The starting design is a nanobody modelled against a bacterial 8-oxo-dGTP diphosphatase, with all three of its binding loops (the CDRs) resting on the enzyme. Every structure and outcome here comes from structure prediction, and no binding has been measured.

The target sequence: MEPIKVTAAIIIKNGKVFIAQRSKDDELSGKWEFPGGKIESGETPQQCLKRELFEEFGIETKILDYFGESIFDYGNKPIHLLSYFAEHLSGELILQVHQNYKWIESGELDKIDWAAADIELAEQLKQRLTK

The starting nanobody: QVQLVESGGGLVQPGGSLRLSCAASGFSFQMYGMNWVRQPPGKGLEWVSDISKRGSDKTYVDSVEGRFTIIRDNDKKMVYLQMTSLKTEDTAVYYCAKDDFPGGGYSFYHEGQGTQVTVSS

In silico complex, binder last:
Amino acid sequence: MEPIKVTAAIIIKNGKVFIAQRSKDDELSGKWEFPGGKIESGETPQQCLKRELFEEFGIETKILDYFGESIFDYGNKPIHLLSYFAEHLSGELILQVHQNYKWIESGELDKIDWAAADIELAEQLKQRLTK
Amino acid sequence: QVQLVESGGGLVQPGGSLRLSCAASGFSFQMYGMNWVRQPPGKGLEWVSDISKRGSDKTYVDSVEGRFTIIRDNDKKMVYLQMTSLKTEDTAVYYCAKDDFPGGGYSFYHEGQGTQVTVSS
């Protein structure tokens, strides 16, 4: 089966990385993630990510360079996670589905209780940012 | 707390039609894709159909393509499965399921008791 393509945003502001805590209504409740969502028909990954960030947090963003990818299988179908850097342009952060968010130092990336699909991305990002 | 309540099942003859309903509550329904899964007698769960959170993408298992239609109403927080040209092979308990990851994959996890569809001559 083809993996499900999902986007993730790496937003850095004042040297800190944006992360969000999964909804109480999810099996992964309480785990942390780089926010994003499933790519829908007719969207580029960048269009998907811009839309998902607006839907989830009420923020307008500029999608920047591709960062990387990972594949993780939560069950019967693997997730193909595609990540991009993004810039917060406007809008006050409002949680629409997530329980919480925070801005963390890059050195903290290996101390977060990540959703399993986000672990590899977090490791890659820490190496990128702390070299 | 996520709640999904299925209804609309029943006994029909081959070639008949049914419309299943799923009432959703306890979560931000419009933020998640939705699925129908079924469990035939003596078998495990099998995926039937999904629909994206905006309703723009719908997919179906090959055996029901062209006969079943998945529909959602985000204002009423409802998912439907319109079934036509029913076959004895469609006999199963039908469940709706919320996507497990916002915009991501799905699991065969279901919240409700399901609704029984029996297709018998």

Residues are numbered sequentially along each chain, with no antibody scheme. In CDR1, M31 lies against target E55 and E56, and Y32 hydrogen-bonds to target D26. In CDR2, K53 forms salt bridges with target E52 and E55, and R54 with target E40 and E43. At the base of CDR3, K98 pairs with target D26, while further along F101 leans on target R22. Each variant is made from, and compared with, the best design so far, called the parent sequence.

The first swap, F108→Y in CDR3, reduces predicted binding. The phenylalanine rests against target N76, and with tyrosine the nanobody can no longer be placed with confidence. The added hydroxyl may be hard to accommodate, though no contact shows why.

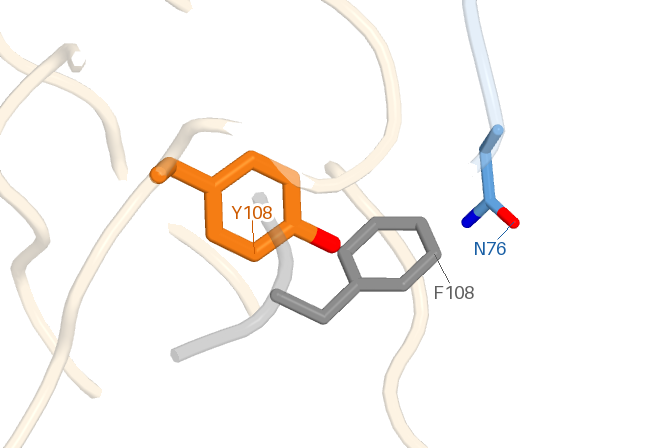
F108→Y, overlaid on the parent's pose near target N76, with the old side chain in gray, the new one in orange and the target in blue. Here and below, any dashes link polar atoms that lie close in one sampled model; the discussion ignores those that don't recur across predictions.

G104→P, in the middle of CDR3, ranks lower. The glycine only grazes target I4 and K38, and the proline variant has no reliable pose. Glycine allows backbone angles that proline forbids, so the loop may need that freedom.

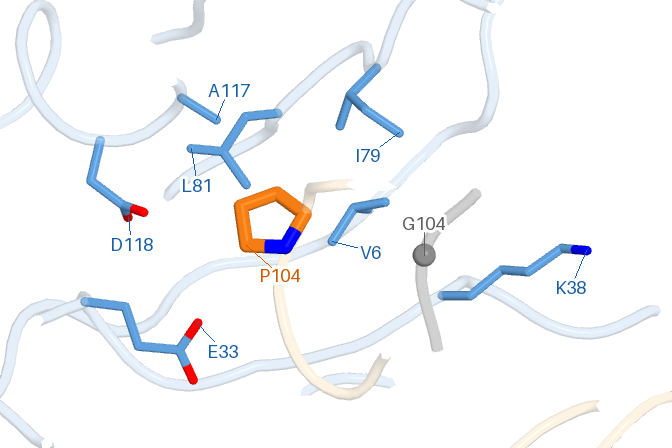
G104→P overlaid on the parent's pose, among target residues including V6, E33 and K38.

With Y106→G in CDR3, predicted binding is essentially unchanged. The tyrosine brushes target I4 and K77, and the glycine brushes target Y74 and N76, so the ring seems to contribute little here. Binder F27 and Y32 lose some packing at no evident cost, and the parent sequence stays.

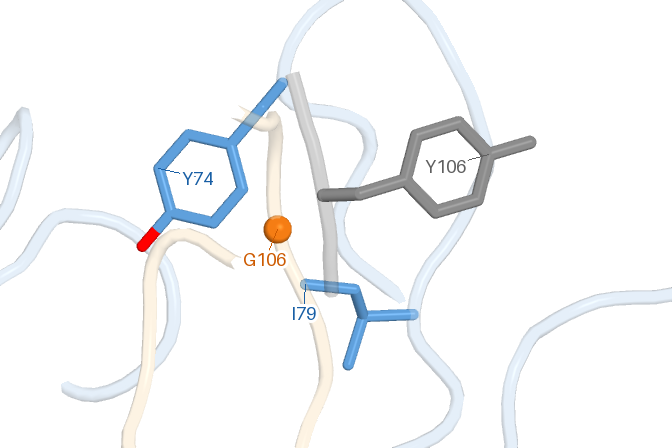
Y106→G near target Y74 and I79, with the parent overlaid on the variant's pose.

Y106→L, at the same position, is a predicted loss. The tyrosine's faint contacts give way to an uncertain pose. Since glycine is tolerated, losing the ring is an unlikely cause; leucine's branched shape may instead disturb the loop.

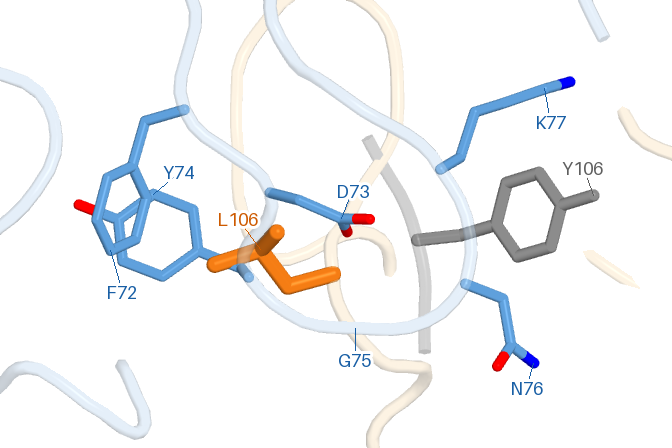
Y106→L overlaid on the parent's pose, beside the target stretch from F72 to K77.

F101→R, also in CDR3, improves predicted binding. Like the phenylalanine, the arginine lies against target R22, but it adds a salt bridge to target E33 and a hydrogen bond to the backbone of target G36. These polar bonds apparently outweigh having two positive charges side by side. Elsewhere, binder Y106 settles onto target A117, while binder Y32 and D100 lose some packing. R101 joins the parent sequence.

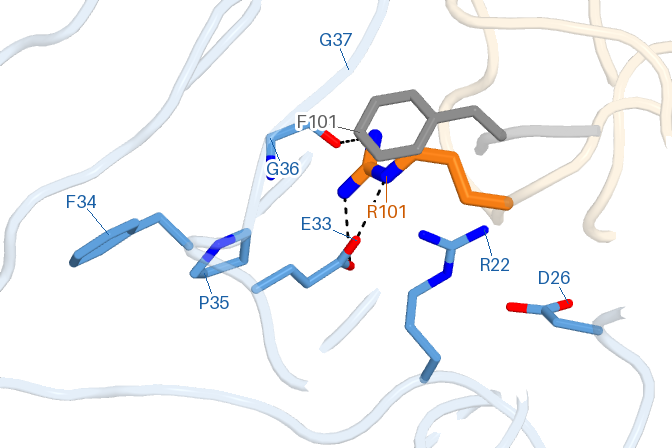
F101→R with surrounding target residues, including R22, E33 and G36.

S107→P leaves the modelled interaction about as strong as before. This CDR3 serine has no consistent partner, whereas proline touches target K77. Binder D100 gains a salt bridge to target R22, but binder Y106 leaves target A117. The changes may cancel out, and the swap is not kept.

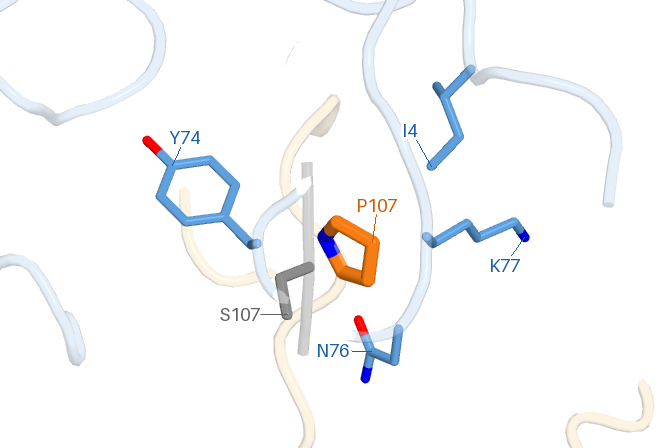
S107→P with target I4, Y74, N76 and K77.

T59→V, in the strand following the CDR2 loop, brings a large predicted gain. Threonine hardly reaches target K38, while valine, with a methyl in place of the hydroxyl, packs against target I4. Binder W47 also meets that isoleucine, binder N35 hydrogen-bonds to target K77, and binder Y32 regains target V97. A small hydrophobic patch plausibly more than repays the bonds that binder R54 and D57 lose to target E40 and S41. V59 is carried forward.

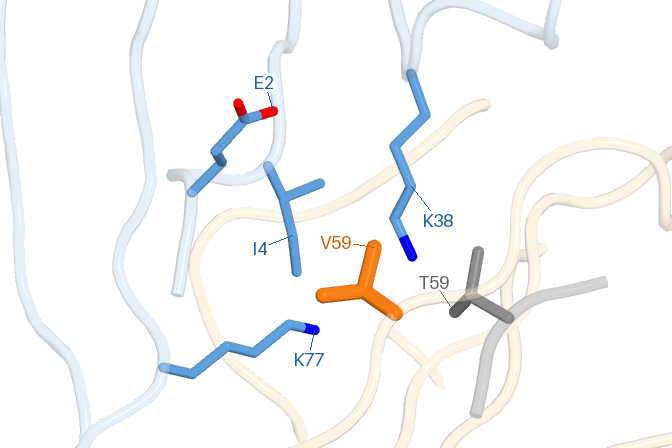
T59→V with target E2, I4, K38 and K77.

R54→T in CDR2 ranks far lower. In the parent sequence, the arginine now lies along target E40 and R51, bonds to that E40 through its backbone, and forms a salt bridge with target E55. Threonine holds none of these contacts, probably because it is too short to span the site. Binder F27 and M31 lose packing as well.

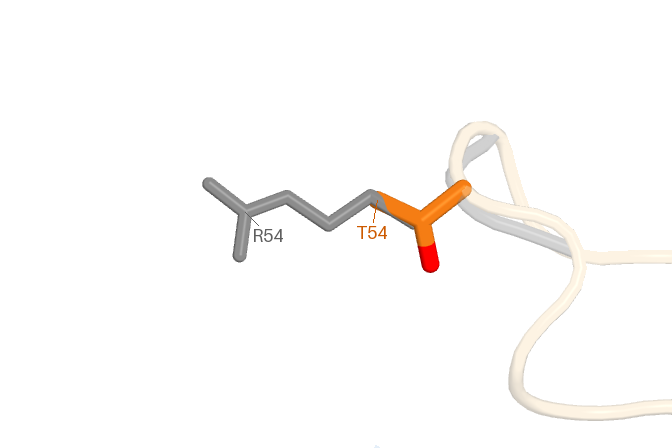
R54→T, with the parent overlaid on the variant's pose and no target residue close enough to draw.

The double swap S56→N/K98→S makes the modelled interaction much weaker. In CDR2, S56 hydrogen-bonds to target E40 and the backbone of target S41, whereas asparagine only skims the glutamate. Serine at 98 gives up the salt bridge to target D26, and binder Y32 loses its hold on that aspartate too. Both sites lose polar bonds, so neither swap can be singled out.

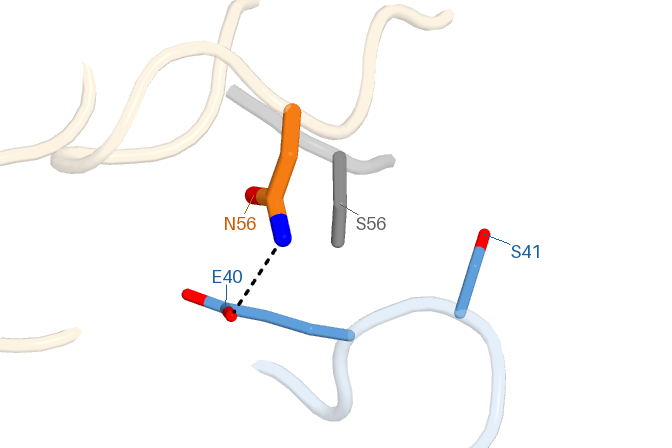
The S56→N swap beside target E40 and S41.

R101→L sharply reduces predicted binding. The arginine by now hydrogen-bonds to the backbone of target T7 and F34 as well as pairing with target E33. Leucine's side chain can do neither, and no dependable pose emerges. With phenylalanine also ranking below arginine, this pocket appears to favor a long, positive hydrogen-bond donor over hydrophobic bulk.

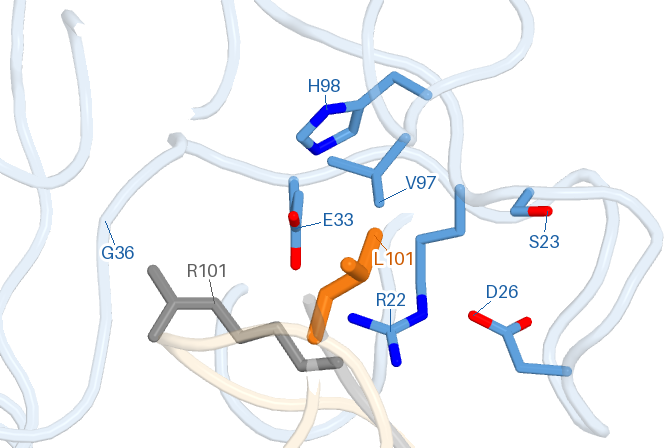
R101→L among target residues including R22, E33, G36 and H98.

M31→Y in CDR1 ranks about level with the parent sequence. Methionine touches target E55, E56 and V97; tyrosine keeps the valine and trades the glutamates for target Q96. One set of packing contacts seems as good as the other, and the methionine stays.

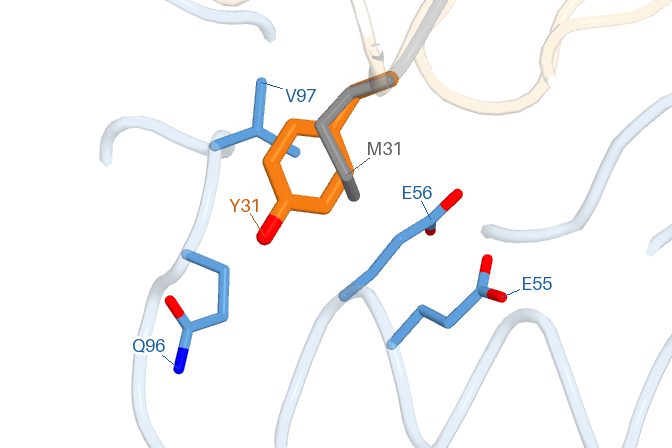
M31→Y with target E55, E56, Q96 and V97.

Y32→N/D50→G produces a large predicted loss. Y32 both hydrogen-bonds to target D26 and packs against it and target V97. D50, at the start of CDR2, sits against target I4 and forms salt bridges with target K38 and K77. With the smaller residues, the nanobody's placement becomes uncertain, and either swap or both could be responsible.

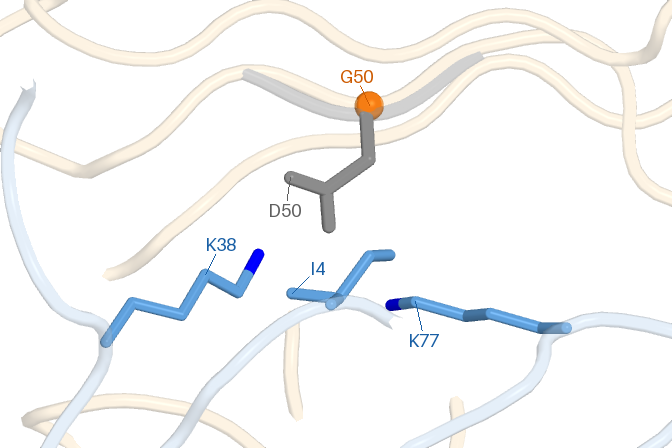
The D50→G swap overlaid on the parent's pose, with target I4, K38 and K77.

For S107→P/Y109→D in CDR3, predicted binding is greatly reduced. Position 107 touches target Y74 with either residue. Y109 rests on target E27, and aspartate keeps that contact and adds a hydrogen bond to its backbone, but brings two negative charges together. Binder R101 and Y32 also lose contacts. Repulsion is a reasonable suspect, since the proline alone was tolerated, although that was in an earlier parent sequence.

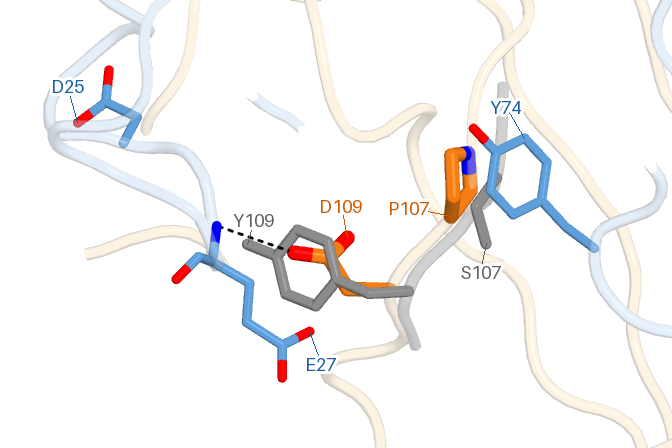
S107→P/Y109→D with target D25, E27 and Y74.

S56→D ranks far below the parent sequence. The serine's hydrogen bonds to target E40 and S41 disappear, and a negative charge now sits beside the glutamate. Binder S52 picks up packing there, but binder F27, Y32 and D50 each lose some. The likely problem is that aspartate repels the acid to which serine could donate a hydrogen bond.

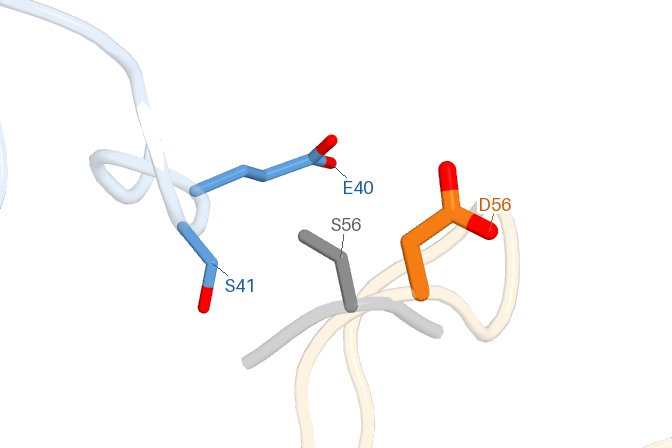
S56→D beside target E40 and S41.

With R54→H/S56→T, the modelled interaction gets stronger. Histidine keeps the backbone bond to target E40 and the packing on target E40 and R51, and meets target E55 with a hydrogen bond instead of a salt bridge. Being mostly neutral, it may ease repulsion from target R51 while filling space that threonine at 54 could not. At 56, threonine retains a hydroxyl and the serine's hydrogen bonds. Binder M31 slips off target E55. Neither swap is tested alone, so the credit is shared and both enter the parent sequence.

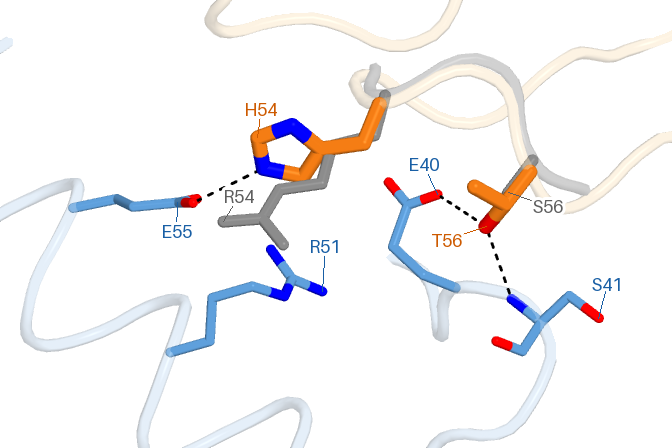
R54→H/S56→T with target E40, S41, R51 and E55.

D99→W/D100→H, early in CDR3, is a heavy predicted loss. D99 forms salt bridges with target K38 and K77, and the backbone of D100 hydrogen-bonds to target R22. The variant has no trustworthy pose. Removing acids and adding bulk beside these positive residues probably fits poorly, but the two effects cannot be separated.

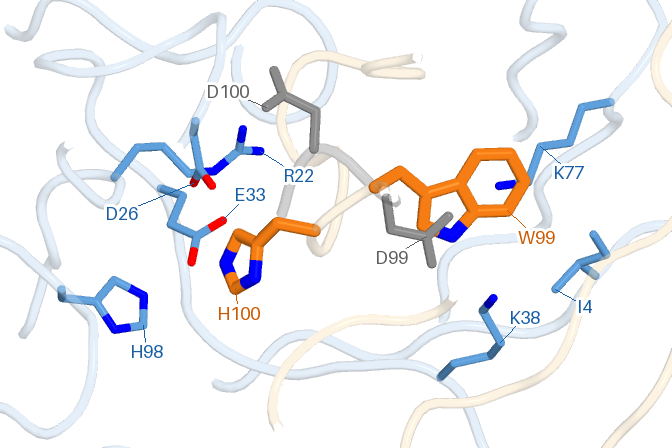
D99→W/D100→H overlaid on the parent's pose, with target residues including R22, K38 and K77.

The best design overall carries R54→H/S56→T/T59→V/F101→R. It ranks far higher than the starting nanobody, and its interface is predicted with confidence.

Its sequence: QVQLVESGGGLVQPGGSLRLSCAASGFSFQMYGMNWVRQPPGKGLEWVSDISKHGTDKVYVDSVEGRFTIIRDNDKKMVYLQMTSLKTEDTAVYYCAKDDRPGGGYSFYHEGQGTQVTVSS

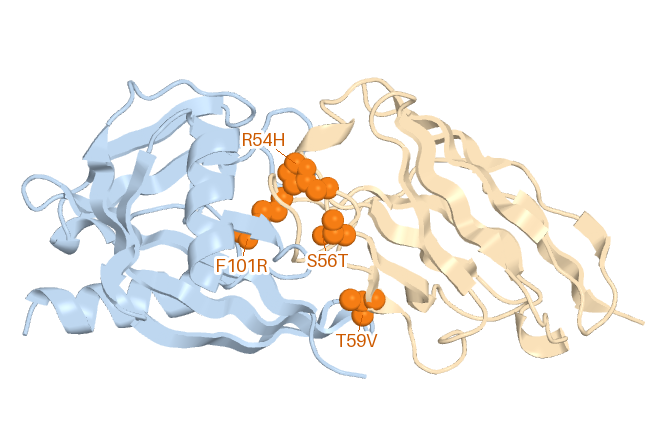
The final complex, with the target in pale blue, the binder in pale orange and the side chains that differ from the start as orange spheres.

For this target, the predictions favor a binder that matches charge patch by patch. The clearest preferences are arginine at 101, reaching target E33 and nearby backbone, and a small hydrophobic residue at 59, joining binder W47 on target I4. In CDR2, they favor a side chain at 54 that spans target E40, R51 and E55, as histidine does, together with a small hydroxyl-bearing residue at 56. Binder D50 and D99 against target K38 and K77, and binder Y32 and K98 against target D26, also look worth keeping, though that evidence comes from double swaps.

Binder positions 31, 106 and 107 tolerate some change. The predictions disfavor an acid beside target E40 and probably beside target E27, along with threonine at binder position 54, leucine at 101 or 106, proline at 104 and tyrosine at 108.